The binder, an 82-residue helical miniprotein, covers a stretch of β-strands and adjoining loops on immunodominant antigen B from Staphylococcus. This surface mixes polar and acidic side chains with small nonpolar patches. Every structure and every effect on binding described here is computed rather than measured.

Target sequence: MKKVIAATGVTLTLALSASVLPANNDAGNEAHAATQPYYNYTGYTANDSSFFVDPNFVRAVKYHNVTFNGYKIQGQHQAVPNSTKNIQVYDQLIAINKETNNAVSASFPINQGQISREAIENAYGTDYEFASEKNSKDTGMMTYEFDGSTVNIEIYHNMADSATIT

Starting binder sequence: MTAEEIVARIREIVEDHGPGDREAFEEVRELARELLAQLDVTGQNADKLRRYAAPDADPLYSQSIWAFYLFYAFWLLEEARQ

Backbone model:
Amino acid sequence: MKKVIAATGVTLTLALSASVLPANNDAGNEAHAATQPYYNYTGYTANDSSFFVDPNFVRAVKYHNVTFNGYKIQGQHQAVPNSTKNIQVYDQLIAINKETNNAVSASFPINQGQISREAIENAYGTDYEFASEKNSKDTGMMTYEFDGSTVNIEIYHNMADSATIT
Amino acid sequence: MTAEEIVARIREIVEDHGPGDREAFEEVRELARELLAQLDVTGQNADKLRRYAAPDADPLYSQSIWAFYLFYAFWLLEEARQ
């Protein structure tokens, strides 16, 4: 049986605040009005992970305004010992505070070979911690801490394997 | 266990536990190895799962790797059914 999962994932990829609004300069008051970045992702991440280094996604991460498949990622302050569960939505694992039903984090695969460590540095900057695997310089975990947001990226031979937004 | 049952078991463990539960983490790694043996698949995704599940690999107890086991198990099962 063939499933359209991969095609569905590709076709459901993005709603961007700047690109979703009418491209009219009446709402160009957007450039003059305070509009916070947001990013609403739906579908699979593994078939095309280019959103991860899209400047609009990066801004939304830094502003704590990212939603995956209807789950707004509200961050580590929602993590309570013994009150967190995981659910799978598409190819993402969403950690949930059971008491509030609020999302702590989203973890997702990155398309093999699509996003290099250098591309991540270009998008997110160079101010990160690297936890090497077995003293490797090209394999381990990159961690970005942005005012209340955390981005973890598993790196293998300088290529991203998966990521977690908290 | 069938491949379908293995993937369902991995999902159950990943949803009910976190990567800090070392016993659960090792059970998922064993299930992943059994799945790979049954499916006899090749490719980059199978190679990645095999690498992280290898008995002599030091496990990374992170939420990303925890999610990785579930996703790749599910993905490989779907590919094998085609």
């Amino acid at each position: 049986m063939k499933k359209v999962i991969a095609a569905t994932g590709v076709t459901l990829t993005l709603a961007l605040s700047a690109s979703v609004l009418p491209a009219n300069n009446d709402a160009g008051n957007e450039a003059h009005a305070a509009t916070q970045p947001y990013y609403n992702y739906t579908g699979y991440t593994a078939n095309d992970s280019s959103f991860f280094v899209d400047p609009n996604f990066v801004r939304a991460v830094k502003y704590h305004n990212v939603t995956f498949n209807g789950y707004k990622i509200q961050g580590q302050h929602q993590a309570v010992p013994n009150s967190t569960k995981n659910i799978q939505v598409y190819d993402q694992l969403i950690a949930i505070n059971k008491e509030t039903n609020n999302a702590v984090s989203a973890s997702f695969p990155i398309n093999q070979g699509q996003i290099s460590r250098e591309a991540i540095e270009n998008a997110y900057g160079t101010d990160y911690e690297f936890a090497s695997e077995k003293n490797s310089k090209d394999t381990g975990m990159m961690t970005y801490e942005f005012d209340g947001s955390t981005v973890n990226i598993e790196i293998y031979h300088n290529m991203a394997d998966s990521a977690t937004i908290t | 266990m069938t491949a379908e049952e293995i993937v369902a078991r991995i999902r159950e463990i990943v949803e009910d536990h976190g990567p800090g539960d070392r016993e659960a983490f090792e059970e998922v790694r064993e299930l992943a190895r059994e799945l790979l043996a049954q499916l006899d698949v090749t490719g980059q995704n199978a190679d990645k799962l095999r690498r992280y599940a290898a008995p002599d690999a030091d496990p990374l107890y992170s939420q990303s790797i925890w999610a990785f086991y579930l996703f790749y198990a599910f993905w490989l099962l779907e590919e094998a059914r085609q």

Each design is made from the best design so far, initially the starting binder, and is compared with it. All substitutions are in the binder.

Design 1 carries D58E, at a loop aspartate that only grazes target Lys134. It performs on a par with the starting binder in silico and is not kept. The pose shifts and Glu58 finds no lasting partner, so the longer acid appears to add nothing.

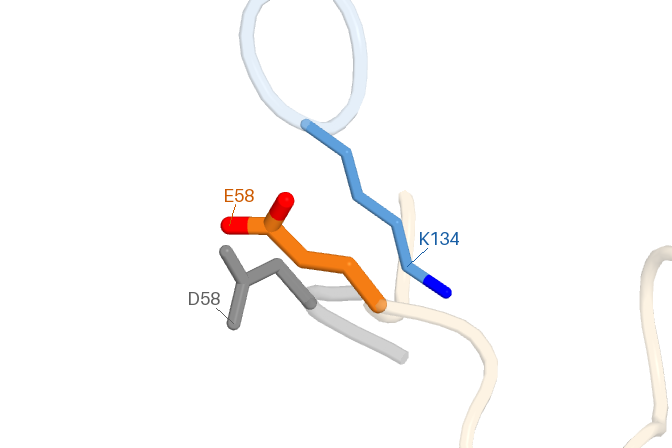
D58E near target Lys134, with the old side chain in gray, the new one in orange and target residues in blue. Only one of the repeated predictions is pictured each time, with dashes for its possible hydrogen bonds; a bond that most other predictions lack is treated as absent in the text.

Design 2 introduces L70E in helix 4, where the leucine lightly touches target Gln88 and Leu93. It underperforms the starting binder by a wide margin in silico. The complex cannot be modelled reliably, so a penalty for placing a charge beside nonpolar Leu93 is only a conjecture.

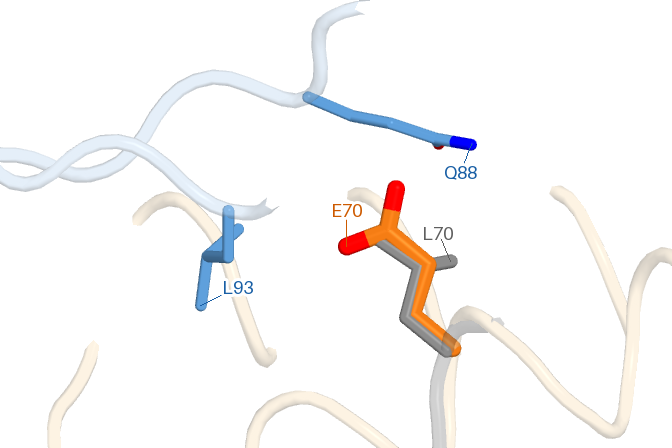
L70E laid onto the earlier design's pose, with target Gln88 and Leu93.

In design 3, K48R replaces a helix 3 lysine that hydrogen-bonds to target Gln112 and forms a salt bridge with target Asp161. Predicted performance is essentially unchanged, and the lysine stays. Arg48 keeps the salt bridge and hydrogen-bonds to the Asp161 backbone instead of Gln112, suggesting that either positive side chain serves.

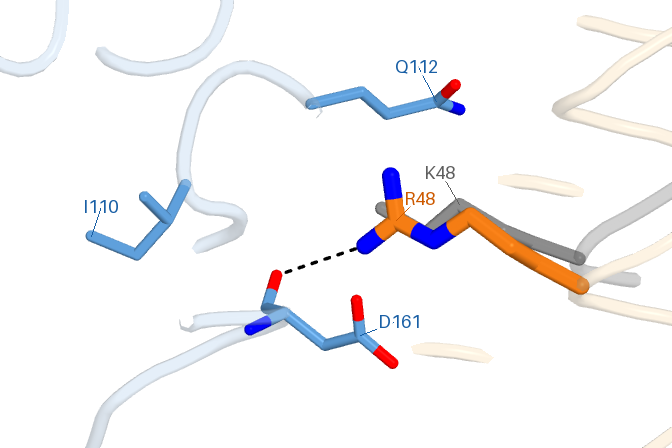
K48R with target Ile110, Gln112 and Asp161.

Design 4 makes Q44H, at a helix 3 glutamine resting against target Gln112. It roughly matches the starting binder in silico and is set aside. His44 leans on the same residue, apparently an equivalent contact.

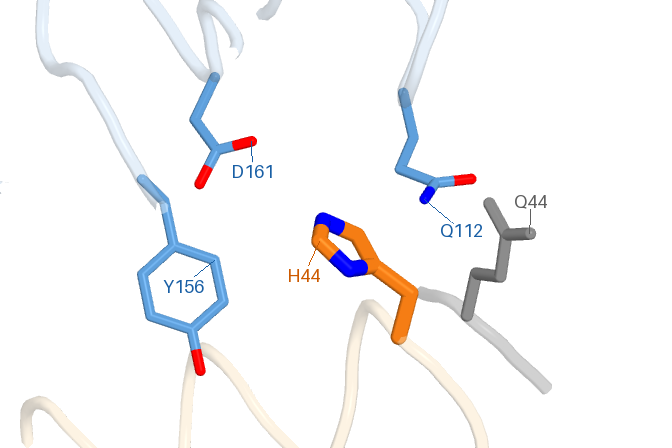
Q44H with target Gln112, Tyr156 and Asp161.

Design 5 combines L60V+I65Q. Binder Leu60, in a loop, brushes target Glu154, and binder Ile65, in helix 4, lies against it. The pair greatly outperforms the starting binder in silico and is carried forward. Val60 has no steady target contact and Gln65 only skims Glu154. Elsewhere, binder Phe71 reaches target Ser162 and binder Phe74 reaches target Tyr44 and Asp91, while binder Arg11 loses its hydrogen bond to target Gln88. Less hydrophobic bulk beside an acid may let helix 4 settle better, but neither substitution can be credited alone.

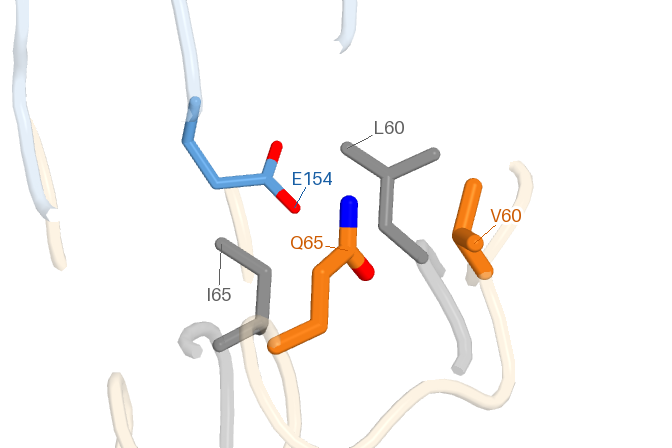
L60V+I65Q with target Glu154.

Design 6 applies D58E+V60L to the loop, where binder Asp58 grazes target Lys134 and binder Val60 has no regular partner. In silico, it markedly underperforms design 5. Glu58 hydrogen-bonds to the Lys134 backbone and Leu60 meets target Met141, but binder Lys48, Phe71 and Tyr72 lose contacts at target Asp161 and Ser162. The loop may gain its hold at the helices' expense. Because D58E alone is neutral in the starting binder, suspicion falls on the restored leucine, although a joint effect is possible.

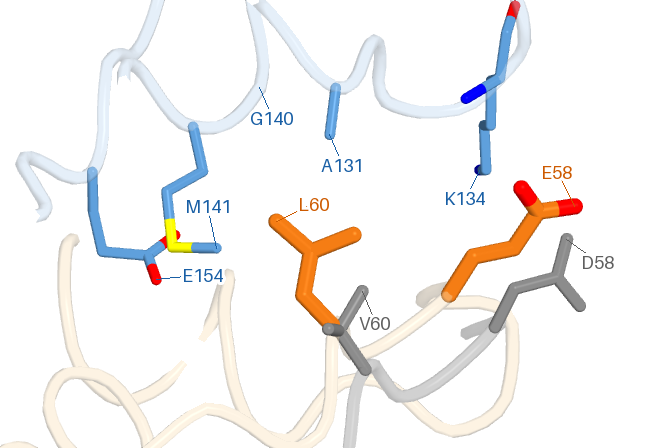
D58E+V60L with target Lys134, Met141 and Glu154.

In design 7, F68D replaces a helix 4 ring that lies against target Glu154, Asp161 and Ser162. It outperforms design 5 in silico and becomes the best design so far. Asp68 hydrogen-bonds to Ser162, though it sits near the like charge of Glu154. Binder Tyr72 gains a hydrogen bond to Asp161, binder Arg51 loses its salt bridge there, and binder Gln44 and Lys48 reach target Tyr156. The new contacts plausibly outweigh the repulsion.

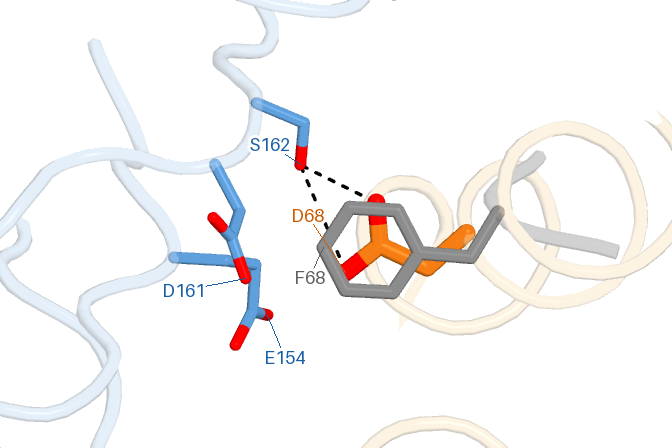
F68D with target Glu154, Asp161 and Ser162.

Design 8 carries V14L+K48D. Binder Val14, in helix 1, touches target Leu93 and makes a backbone hydrogen bond to target Asn86, while binder Lys48 rests on target Tyr156. The design underperforms design 7 severely in silico. Leu14 keeps the backbone bond but loses Leu93, and Asp48 lies close to target Asp161. Lost packing and repulsion between the acids could both contribute.

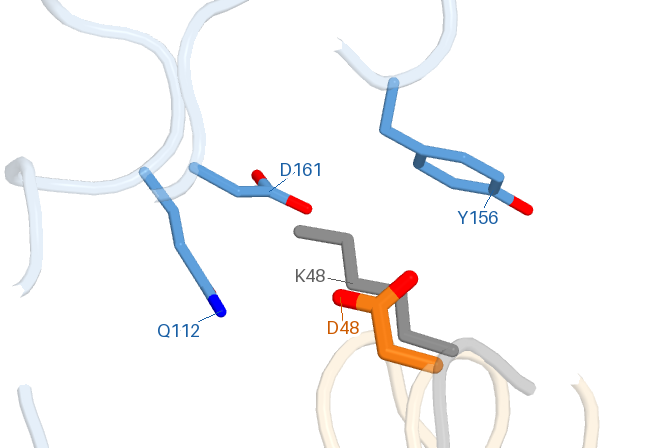
K48D with target Gln112, Tyr156 and Asp161.

Design 9, N45L+Y72N, changes a helix 3 asparagine hydrogen-bonded to target Gln112 and a helix 4 tyrosine hydrogen-bonded to target Asp161. Against design 7, it underperforms heavily in silico. Leu45 scarcely reaches Gln112, Asn72 has no stable contact, and the pose shifts, with binder Gln44 and Lys48 leaving target Tyr156. Polar contacts gained elsewhere apparently cannot make up for these losses.

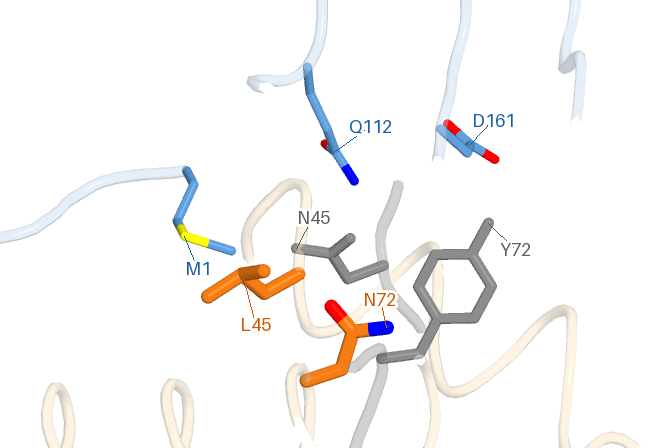
N45L+Y72N with target Gln112 and Asp161.

Design 10 makes Y72A+F74V in helix 4. Binder Tyr72 engages target Asp161, whereas binder Phe74 has no persistent contact at this stage. In silico, the combination underperforms design 7. Neither new side chain holds on to the target, and the pose shifts, again taking binder Gln44 and Lys48 off target Tyr156. Loss of the tyrosine, shared with design 9, is the likelier cause but is not isolated.

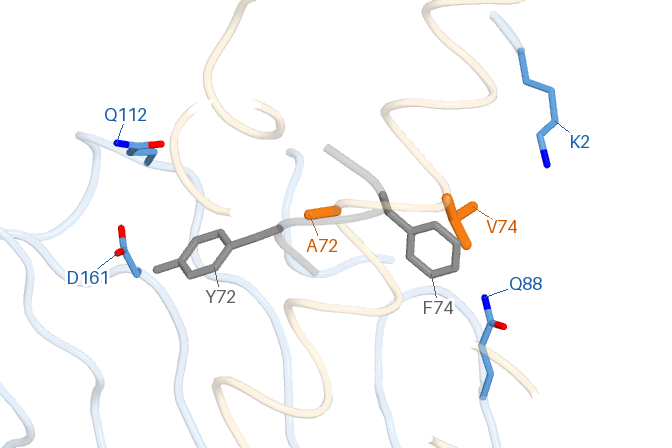
Y72A+F74V with target Gln88, Gln112 and Asp161.

Design 11 changes the same unengaged phenylalanine alone, through F74Q. It comes out about level with design 7 in silico and is not retained. Gln74 hydrogen-bonds to target Gln88, a gain perhaps offset by the cost of taking polar groups out of water.

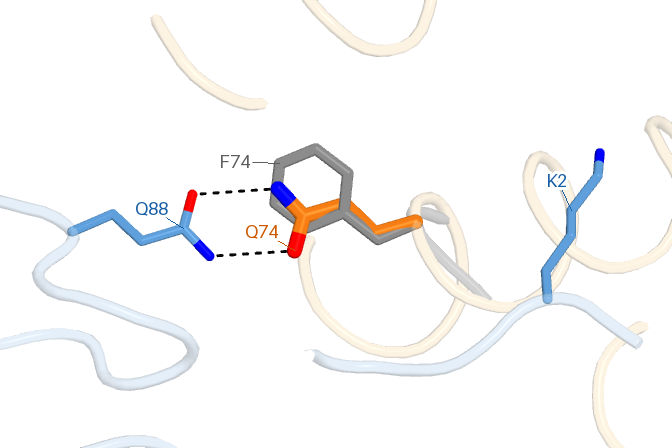
F74Q with target Lys2 and Gln88.

In design 12, F71I replaces a helix 4 ring that contacts target Ser107, Phe108, Pro109 and Ser162. This design outperforms design 7 in silico, and the substitution is carried forward. Ile71 keeps Pro109 and now meets target Gln88, Asp91 and Gln92. Binder Leu70 and Phe74 regain target Gln88 and Tyr44, respectively, and binder Arg51 again pairs with target Asp161, although helix 3 loses other contacts. The smaller, branched side chain probably seats helix 4 more snugly.

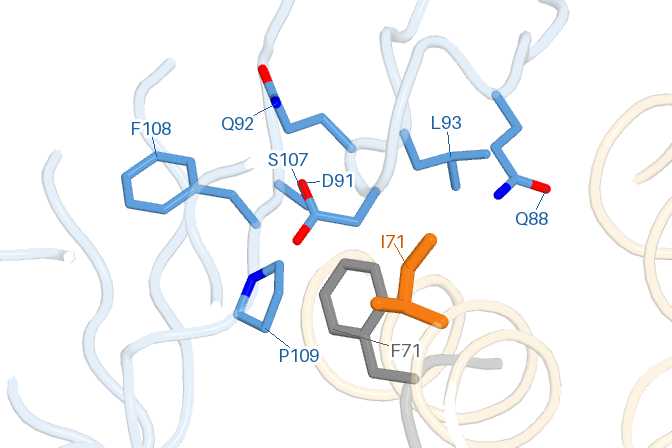
F71I with target Gln88, Asp91, Gln92, Ser107, Phe108 and Pro109.

Design 13 introduces A67T, where a helix 4 alanine sits against target Leu93. It underperforms design 12 by a large margin in silico. Thr67 touches both Leu93 and target Ser107, but binder Ile71 loses target Gln92. The space may suit only a methyl group, and threonine is also less favorable in a helix.

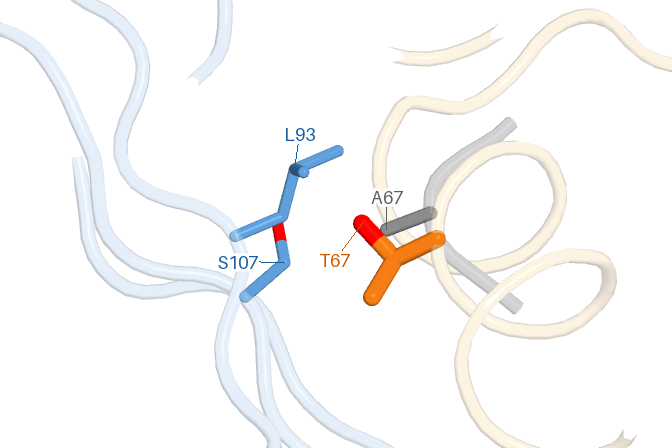
A67T with target Leu93 and Ser107.

Design 14 combines E15L+Q44E. Binder Glu15, in helix 1, lies along target Asn86 and Ile87 and hydrogen-bonds to the backbone of target Gln88, while binder Gln44 touches target Gln112. The pair underperforms design 12 in silico. Leu15 keeps its packing and its backbone pairing with Asn86, and Glu44 still touches Gln112, but the bond to Gln88 disappears, as does binder Ile71's contact there. Either these losses or the added charge at binder position 44 could be responsible.

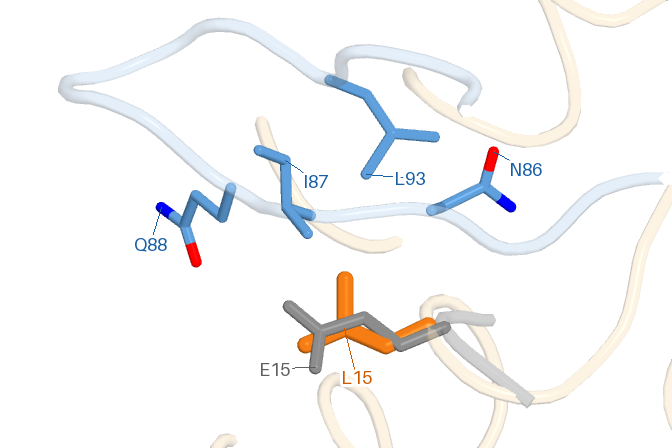
E15L with target Asn86, Ile87 and Gln88.

Design 15 carries Q44E+W75M, changing that same glutamine beside target Gln112 and a helix 4 tryptophan that covers target Tyr44, Ala46 and Asp91 and hydrogen-bonds to Asp91. Relative to design 12, it underperforms in silico. Glu44 keeps its contact, but Met75 touches only target Pro109. Methionine lacks the indole's breadth and hydrogen-bond donor, a likely cost, although Q44E may contribute.

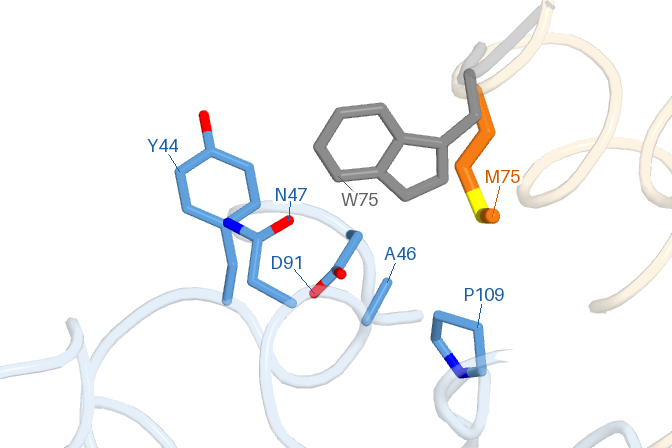
W75M with target Tyr44, Ala46, Asp91 and Pro109.

Design 16 makes V14F, at the valine touching target Leu93 and bonded through its backbone to target Asn86. In silico, it underperforms design 12. Phe14 preserves both contacts, but neighboring binder Glu15 loses its packing against target Asn86 and Ile87 and its bond to target Gln88. The ring seems to pry this end of helix 1 from the strand.

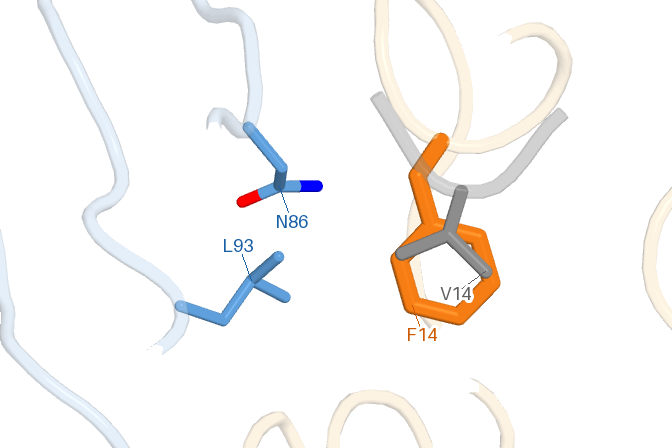
V14F with target Asn86 and Leu93.

Design 17 places V14L at the same valine beside target Leu93. It underperforms the best design so far in silico. Leu14 retains the backbone bond to target Asn86 but loses Leu93, suggesting that compact valine fits better than either larger residue. The steeper drop in design 8 hints that K48D carries its own cost, although the backgrounds differ.

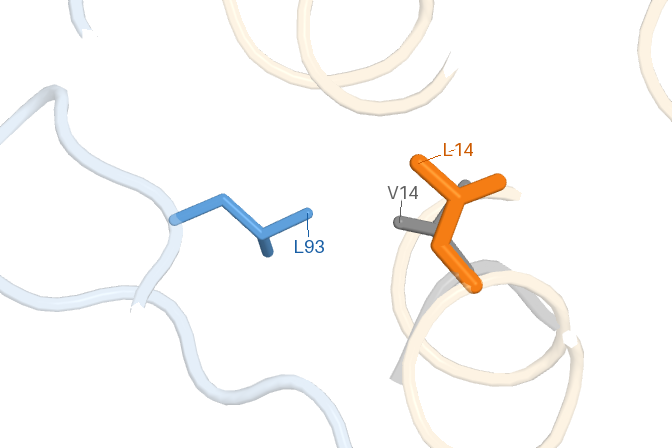
V14L with target Leu93.

The best design overall is design 12, which carries L60V+I65Q+F68D+F71I. It far outperforms the starting binder in silico, and its interface is predicted with confidence.

Final binder sequence: MTAEEIVARIREIVEDHGPGDREAFEEVRELARELLAQLDVTGQNADKLRRYAAPDADPVYSQSQWADYLIYAFWLLEEARQ

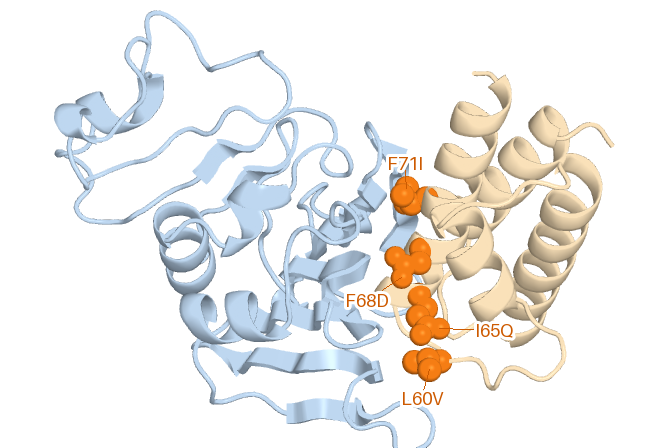
The whole final complex, with the target in pale blue, the binder in pale orange and side chains that differ from the start as orange spheres.

The predictions favor a binder whose helix 1 lies along target Asn86 to Gln88, with compact Val14 and probably hydrogen-bonding Glu15. In binder helix 4, they favor tiny Ala67 against target Leu93, Asp68 bonded to target Ser162, nonpolar Leu70, and branched Ile71 between target Asp91 and Pro109. Paired substitutions give more tentative support to aromatic Tyr72 and Trp75, polar Asn45, and the combination of Val60 and Gln65, all on the binder. Binder position 48 suits a positive side chain facing target Asp161, while binder positions 44 and 74 tolerate histidine and glutamine, respectively. The predictions disfavor added bulk at binder positions 14 and 67, an acid at 70 and probably at 48, and new contacts that come at the expense of these helix anchors.